# Mutations in an antibody Fv designed against Drosophila acylphosphatase

Target, Drosophila acylphosphatase: MSEAKAEAKAETKGMVMMSCDFQIKGQIPKEAFELFAAAQAQILGLRGYIMQVSENCFQGQLQGPQLVIETFKQVILSVAEYVAAVKEFVITNLTAIQECSYKTFEVKSTDDCDPQCATTAEPKAQDEPH

Starting Fv, with each chain numbered sequentially: VH: EVKLEESGGGLVQPGGSMKLSCVASGFKFELHKKNWVRQSPEKGLEWVAEIEYDGGKYVTYYAESVKGRFTISSDKSKRSVYLQMNNLRAEDTGIYFCSLLNVVLNYWGQGTLVTVSS VL: QAVVTQESALTTSPGETVTLTCRSSTGAITRNHAVNWVQEKPDHLFTGLIGGTTIRMPGVPARFSGSLIGDKAALTITGAQTDDEAIYFCALIYLDYKVFGGGTKLTVL

Here is the predicted structure of the unmutated complex.
């Protein structure tokens, strides 16, 4: 009884549509890593984006079944075994969703960044009640 | 090249204990999930345990048949994965394989034989 | 726990194409699943062939391919060779457990 319940629950969990943020760190020597990553995500049917945010860091969002998100992570980590460049793949804010907000998986550049994203970090004027 | 070499198998009496070891090379040790899988004539292939390093800590999973008796662990400095087996039973008899087995990877060692018999 | 079912035995000839299948008791195997294929030769020599349903492991000959066919996962050997005679297992890989099939004994005559 409990074994059957646990099995069914685990299978259902892996199929739940999820949204998450991700970050990949490492010294990846080839330009176009983000094109490779996007191709892998598209083959897997994942939606979201990837963007290089610094020389050693990529960030983005993944949307799809949780098992498939894990598959993407393992594919990227397997490339690390070839080039020894990826040091870290971190997933945060893993949240169940009803529908994907992205229609595909895209590569974004800093030029694609929403200007408000770049300017939303206003210096906080210290409003002290005195 | 991924290489996995198991050791520590042998003959043990029911109720006894045994520790298996697996020395691993050819991959970044902390990045990949490590597994023990066993094979017996009666049950075929059966996954036993998994360890991964996730979010700064080790996470472990066990097959129901071994929970409370077996403990998987690893040591990055020795590039080794261990399986501590306690309170062994005849049905634990089999060939135990160290494996990188996840949603993508599929690598196997040569196996080490464990015989639980009086 | 899911029961994974494979053909118990198949026979083929050198040069022929043969397809082994893997079925889950819990429903169709889809692109949202992960199926691994492993070859066993004497004496208990295991070689991982396919991971993630379709990804060939490094060094595995191109004649081995993984796919989905209908509701099943499949391992296809295109141009079978006599040394492909072996037992082939599939495994359904979940986030926190794995389930193996009973294996298919492939005979190449």
């Amino acid at each position: 009884m409990s074994e059957a319940k646990a099995e069914a629950k685990a299978e259902t969990k892996g199929m739940v549509m999820m949204s998450c943020d991700f970050q990949i760190k490492g010294q990846i020597p080839k330009e176009a890593f983000e094109l490779f990553a996007a191709a892998q995500a598209q083959i897997l049917g994942l939606r979201g984006y990837i963007m290089q945010v610094s020389e050693n860091c990529f960030q983005g969002q993944l949307q799809g079944p949780q098992l498939v998100i894990e598959t993407f992570k393992q594919v990227i980590l397997s490339v690390a075994e070839y080039v020894a460049a990826v040091k870290e793949f971190v997933i945060t804010n893993l949240t169940a969703i009803q529908e994907c907000s992205y229609k595909t998986f895209e590569v974004k550049s800093t030029d694609d960044c929403d200007p408000q994203c770049a300017t939303t970090a206003e210096p906080k004027a210290q409003d002290e009640p005195h | 090249e991924v290489k996995l070499e198991e050791s520590g198998g042998g003959l043990v009496q029911p109720g006894g204990s045994m520790k298996l070891s697996c020395v691993a090379s050819g991959f970044k040790f902390e990045l990949h999930k490590k597994n023990w899988v066993r094979q017996s004539p009666e049950k075929g292939l059966e996954w036993v345990a998994e360890i991964e390093y996730d979010g700064g800590k080790y996470v472990t999973y066990y097959a129901e048949s071994v929970k409370g008796r077996f403990t998987i662990s690893s040591d990055k400095s020795k590039r080794s994965v261990y399986l501590q087996m306690n309170n062994l039973r005849a049905e634990d008899t089999g060939i135990y394989f160290c494996s990188l087995l996840n949603v993508v990877l599929n690598y196997w060692g040569q196996g080490t034989l464990v015989t639980v018999s009086s | 726990q899911a029961v994974v079912t494979q053909e118990s035995a198949l026979t083929t000839s050198p040069g022929e194409t043969v397809t082994l299948t893997c079925r889950s008791s819990t429903g169709a195997i889809t692109r949202n699943h992960a199926v691994n294929w492993v070859q066993e030769k004497p004496d208990h020599l295991f070689t991982g062939l396919i991971g993630g349903t379709t990804i060939r492991m490094p060094g595995v000959p191109a004649r081995f391919s993984g796919s989905l066919i209908g509701d099943k996962a499949a391992l296809t050997i295109t141009g079978a060779q006599t040394d492909d005679e072996a037992i082939y297992f599939c495994a359904l890989i979940y986030l926190d457990y794995k389930v193996f099939g009973g294996g298919t004994k492939l005979t190449v005559l």

Nothing was measured in the laboratory: the structures were computed, and each effect was judged by how a prediction model rated the interface.

## The CDR3 loops and CDR-L1

H:Val104→Pro, in CDR-H3, was predicted to be severely damaging (H: and L: mark the binder's heavy and light chains; target residues have no prefix). The valine had rested against Gln74 and Val75 on a target helix, whereas the proline variant could not be placed reliably. Proline restricts the backbone and removes its amide hydrogen, which may have distorted the loop.

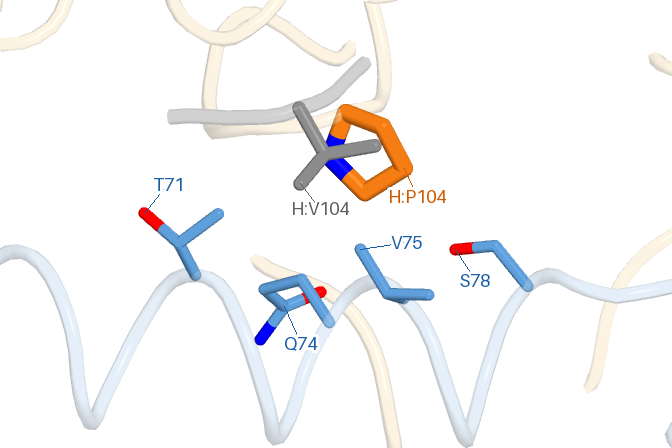
H:Val104→Pro near Gln74 and Val75, with the old side chain in gray, the new one in orange and target residues in blue. Here and below, any dashes link polar atoms that lie close in one sampled model; the text counts only contacts that most of the models share.

L:Asn32→Tyr, in CDR-L1, was predicted to be tolerated, without a gain. Both side chains lay against Met15, Pro65 and Val68, so the ring reached no new partner. Neighboring L:Arg31 acquired a hydrogen bond to the Leu44 backbone, but the starting design remained the running best.

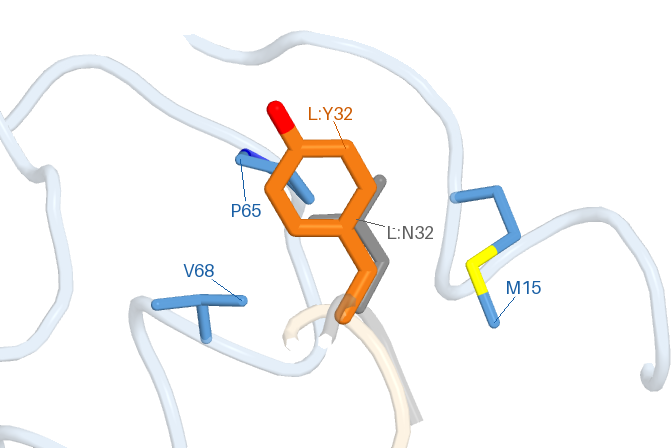
L:Asn32→Tyr with Met15, Pro65 and Val68.

With L:Asp96→Glu, in CDR-L3, predicted affinity rose, and the variant became the running best. The aspartate had only grazed Ala10. The glutamate formed a salt bridge with Lys13, against which L:Leu95 now also packed. The extra methylene probably brought the same negative charge within reach of the lysine.

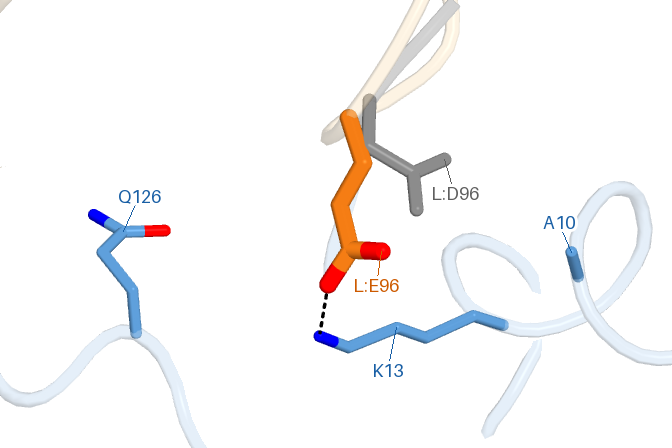
L:Asp96→Glu with Ala10 and Lys13.

L:Tyr97→Ile, the next position along, gave a much poorer predicted binder. The tyrosine had packed against Ala10, and with isoleucine the model found no dependable binding arrangement. The ring may support the shape of CDR-L3 as well as touching the target.

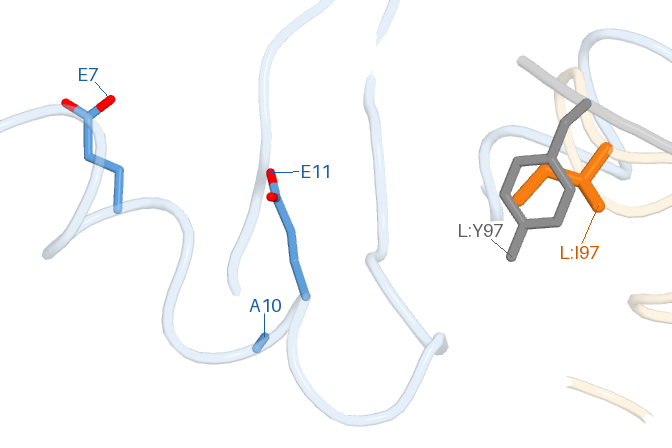
L:Tyr97→Ile near Glu7, Ala10 and Glu11.

H:Asn102→Pro, in CDR-H3, scored about level with the running best and was not kept. Proline gave up the asparagine's hydrogen bond to Gln74 but still packed against that residue. The bond therefore appeared dispensable, and the loop accepted proline far more readily here than at H:104.

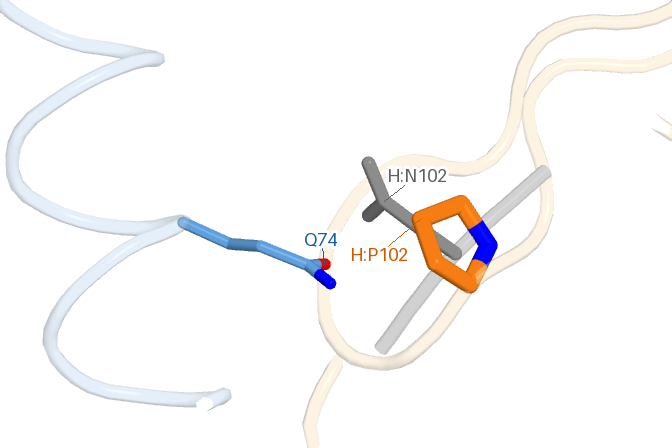
H:Asn102→Pro beside Gln74.

## CDR-H1, CDR-H2 and the central contacts

H:Phe27→Ile, in CDR-H1, was predicted to be harmful. The phenylalanine had leaned on Glu81, while the isoleucine made no persistent contact with the target. The shorter, branched side chain apparently could not span the same gap.

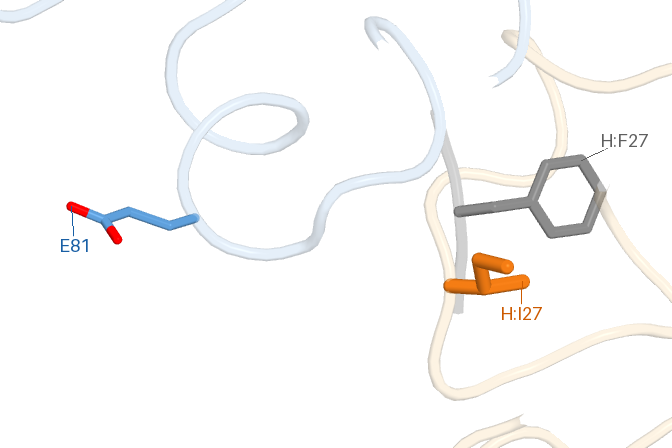
H:Phe27→Ile beside Glu81.

The combination of H:Val103→Ile, L:Tyr94→Lys and L:Glu96→Asp scored far below the running best. In CDR-H3, isoleucine retained the valine's contacts with Leu67, Glu70, Thr71 and Gln74. In CDR-L3, lysine replaced the tyrosine's packing on Glu11 with a salt bridge, but the return to aspartate broke the bridge to Lys13. L:Leu95 also lost contact with Lys13 and Gly14. Undoing the earlier gain at L:96 probably contributed, although the loss could not be apportioned among the mutations.

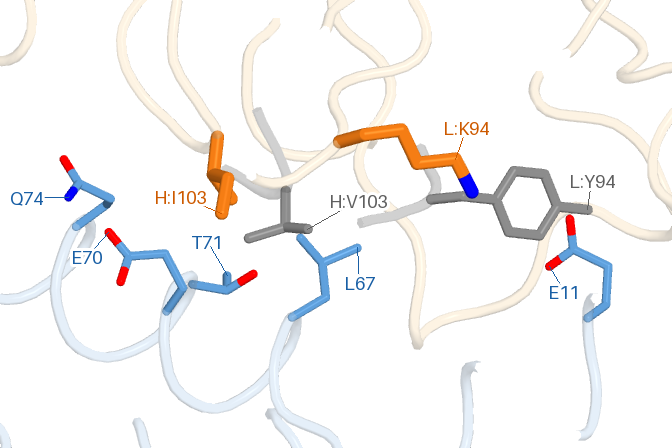
H:Val103→Ile and L:Tyr94→Lys with Glu11, Leu67, Glu70, Thr71 and Gln74.

H:Gly55→Thr, in CDR-H2, was predicted to be harmless but no improvement. Neither residue engaged the target consistently, suggesting that this position lay outside the working interface.

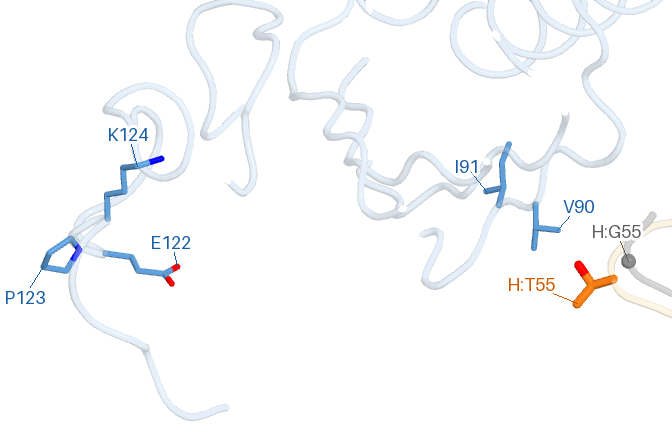
H:Gly55→Thr with Val90, Ile91 and Glu122 to Lys124.

H:Gly55→Leu likewise left predicted affinity essentially unchanged. The larger side chain only brushed Val90, probably burying too little surface to matter. Glycine was retained.

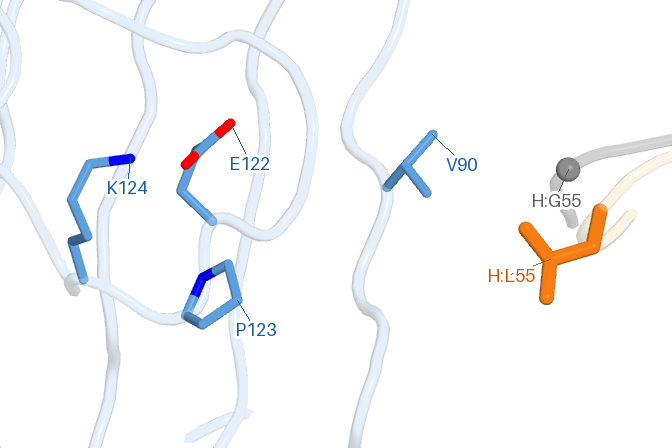
H:Gly55→Leu with Val90 and Glu122 to Lys124.

## The light-chain surface around Leu67

Predicted affinity fell sharply with L:Tyr94→Arg. Arginine kept the packing on Glu11 and added a salt bridge to it, while L:Leu95 lost its contact with Gly14. As with lysine, a new ion pair at this position accompanied a poorer result. A long cation may disturb the adjacent part of CDR-L3, and an exposed salt bridge often repays little of the cost of displacing water.

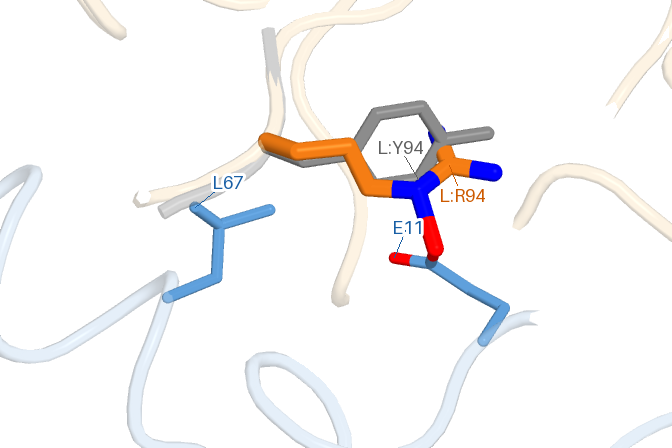
L:Tyr94→Arg with Glu11 and Leu67.

Together, H:Leu31→Ile, L:Ile93→Leu and L:Leu95→Ile were predicted to be strongly damaging. H:31 still packed on Leu77, and L:93 still only skimmed Leu67. At L:95, however, leucine had covered Lys13, Gly14, Gln66 and Glu70, whereas isoleucine met just Gln66 and Leu67. Elsewhere, H:Lys28 and H:His32 lost their hydrogen bonds to Glu81 and H:Val103 left Leu67, while H:His32 and H:Leu105 gained packing on Ser78. No single mutation could be blamed, but merely moving side-chain branch points had altered contacts on both chains.

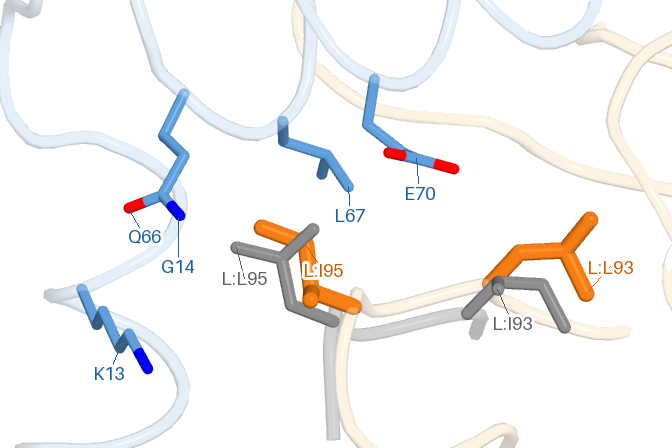
L:Leu95→Ile and L:Ile93→Leu with Lys13, Gly14, Gln66, Leu67 and Glu70.

L:Ala34→Ile, in CDR-L1, made a poorer predicted binder. Alanine had scarcely reached Leu67, and isoleucine packed on both Leu67 and Thr71, but L:Asn32 lost contact with Val68. Bulk close to the backbone may have filled one space at the expense of the neighboring fit.

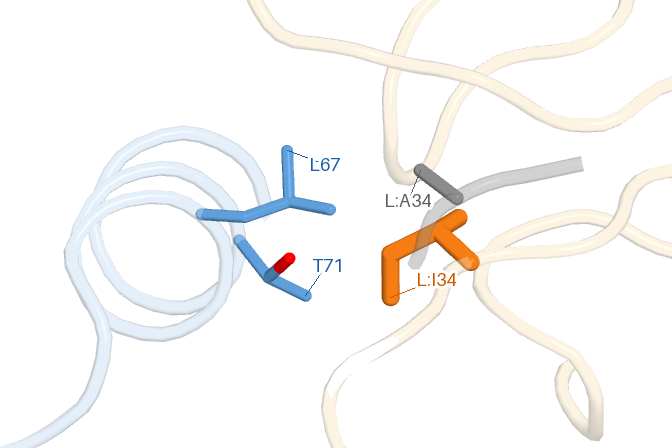
L:Ala34→Ile with Leu67 and Thr71.

L:Ala34→Met, L:Tyr94→Glu and L:Lys98→Ala were jointly predicted to be advantageous, and all were carried into the new running best. Methionine reached Leu67 and Thr71, as isoleucine had, but without the loss at Val68, perhaps because an unbranched chain adapts more easily. Glutamate gave up the tyrosine's packing on Glu11 and lightly touched Thr12 and Leu67. Position L:98 had no lasting target contact before or after. The variant did not separate the contributions of these mutations.

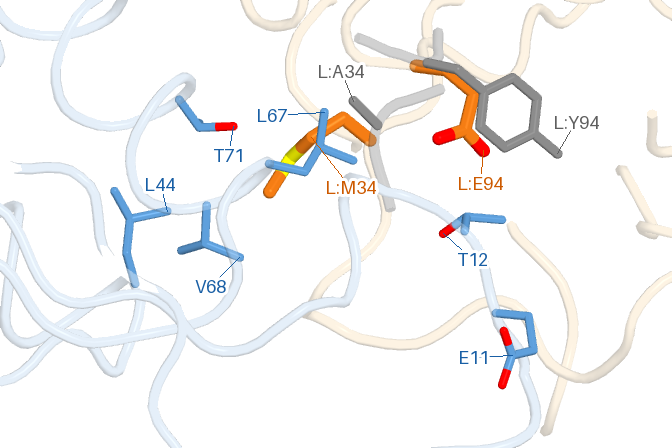
L:Ala34→Met and L:Tyr94→Glu with Glu11, Thr12, Leu67 and Thr71.

L:Glu94→Met scored far below this running best. The glutamate's marginal contacts with Thr12 and Leu67 became equally marginal ones with Glu11 and Leu67, so the contacts did not explain the drop. Together with the arginine result, it suggested that glutamate mattered here, possibly through overall charge or loop conformation.

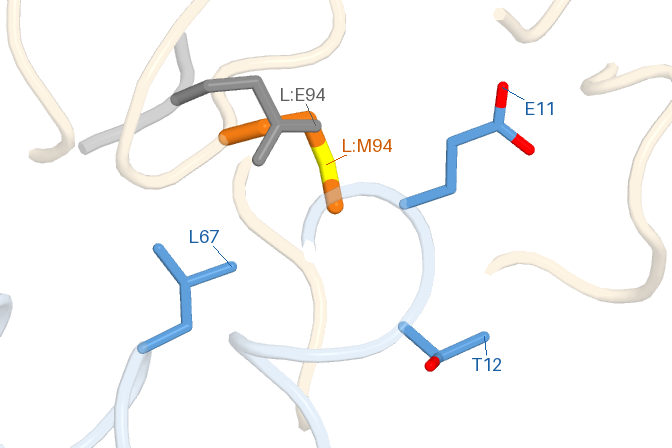
L:Glu94→Met with Glu11, Thr12 and Leu67.

## Contacts along the target's Gln66 to Glu81 helix

H:Val103→Thr was predicted to be helpful and became the running best. Valine had packed on Leu67, Glu70, Thr71 and Gln74. Threonine kept only Leu67 and Thr71, but added a hydrogen bond to Thr71. Because it has nearly the shape of valine, with a hydroxyl replacing a methyl, it probably satisfied this polar partner without requiring more room.

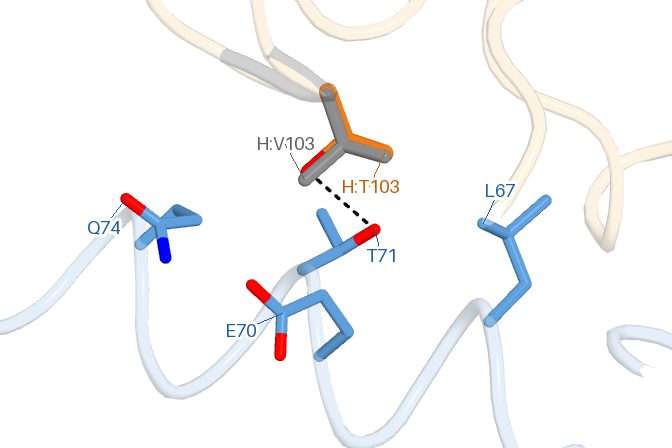
H:Val103→Thr with Leu67, Glu70, Thr71 and Gln74.

L:Leu95→Gln lowered predicted affinity markedly. The leucine had by now spanned Lys13, Gly14, Gln66, Leu67 and Glu70, of which glutamine retained only Gln66. The salt bridge from L:Glu96 to Lys13 also disappeared, and L:Asn32 replaced L:His33 against Met15. The leucine thus appeared to be a nonpolar anchor that also positioned its neighbors, a role for which a polar amide was poorly suited.

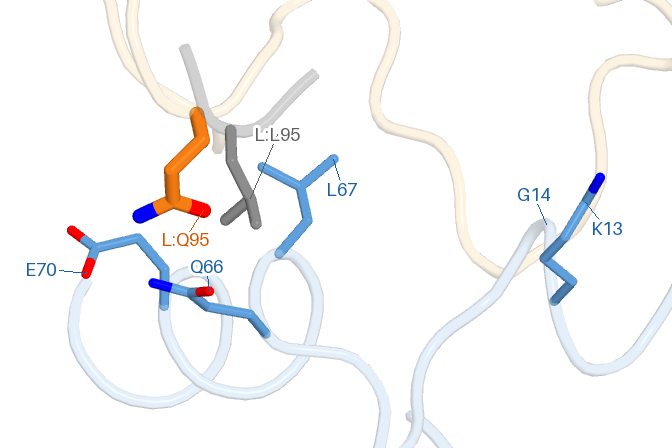
L:Leu95→Gln with Lys13, Gly14, Gln66, Leu67 and Glu70.

H:Leu31→Trp, H:Leu105→Trp and L:His33→Ile together gave a far poorer predicted binder. Tryptophan at H:31 extended the contact with Leu77 to Ala80, Val86 and Lys87, and tryptophan at H:105 turned a slight touch on Ser78 into a hydrogen bond. Isoleucine at L:33 abandoned Met15 and only grazed Leu67. The Fv shifted on the target: H:His32 traded packing on Leu77 for a hydrogen bond to Gln74, and Glu70 lost both its salt bridge with H:Lys33 and its contact with L:Leu95. The large rings may have displaced the binder, although their effect could not be separated from the loss of the histidine.

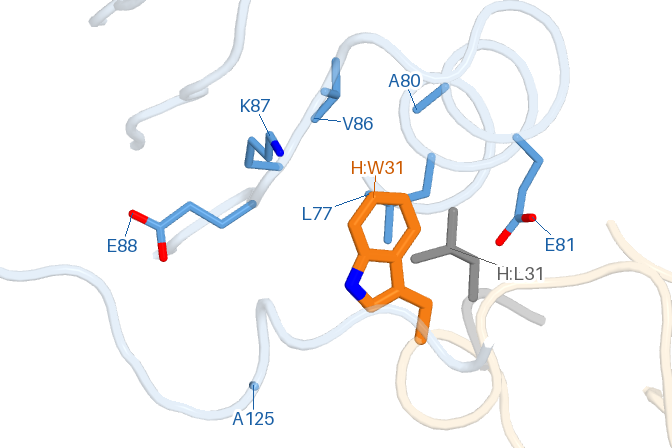
H:Leu31→Trp with Leu77, Ala80, Val86 and Lys87.

## The complete interface

The best design overall carried H:Val103→Thr, L:Ala34→Met, L:Tyr94→Glu, L:Asp96→Glu and L:Lys98→Ala. It scored far above the starting Fv, and its interface was predicted with confidence.

Final Fv: VH: EVKLEESGGGLVQPGGSMKLSCVASGFKFELHKKNWVRQSPEKGLEWVAEIEYDGGKYVTYYAESVKGRFTISSDKSKRSVYLQMNNLRAEDTGIYFCSLLNTVLNYWGQGTLVTVSS VL: QAVVTQESALTTSPGETVTLTCRSSTGAITRNHMVNWVQEKPDHLFTGLIGGTTIRMPGVPARFSGSLIGDKAALTITGAQTDDEAIYFCALIELEYAVFGGGTKLTVL

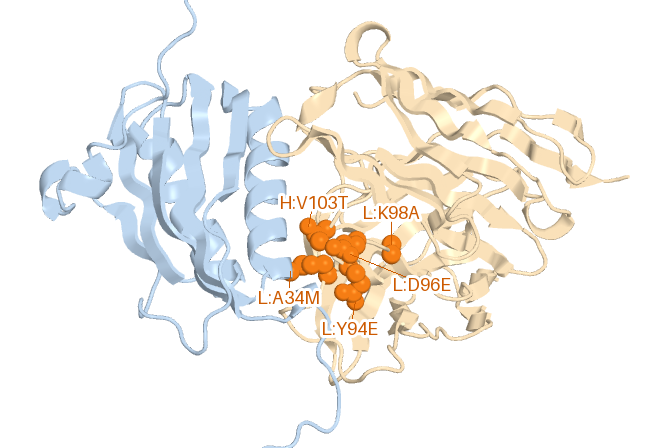
The final complex, with the target in pale blue, the binder in pale orange and side chains that differ from the start as orange spheres.

The predictions favored a binder that followed the target helix from Gln66 to Glu81 while also holding Lys13 to Met15. In the light chain, this meant leucine at L:95 to bridge the two segments, an acid long enough to reach Lys13 at L:96, glutamate at L:94 and tyrosine at L:97. Flexible methionine at L:34 fitted against Leu67 and Thr71, although its benefit was never isolated. In the heavy chain, they favored a small hydroxyl-bearing residue at H:103 for Thr71, valine at H:104 against Gln74 and Val75, and phenylalanine at H:27. The best design also kept H:Lys33 paired with Glu70, H:Leu31 and H:His32 on Leu77, H:Lys28 and H:His32 bonded to Glu81, and L:His33 on Met15. The substitutions tried at H:55, H:102 and L:32 made little difference.

The predictions disfavored proline at H:104, isoleucine at H:27, L:34 or L:97, a cation or methionine at L:94, and a polar amide at L:95. Added bulk and new salt bridges were no guarantee of higher predicted affinity, and generally accompanied poorer results when established contacts were lost.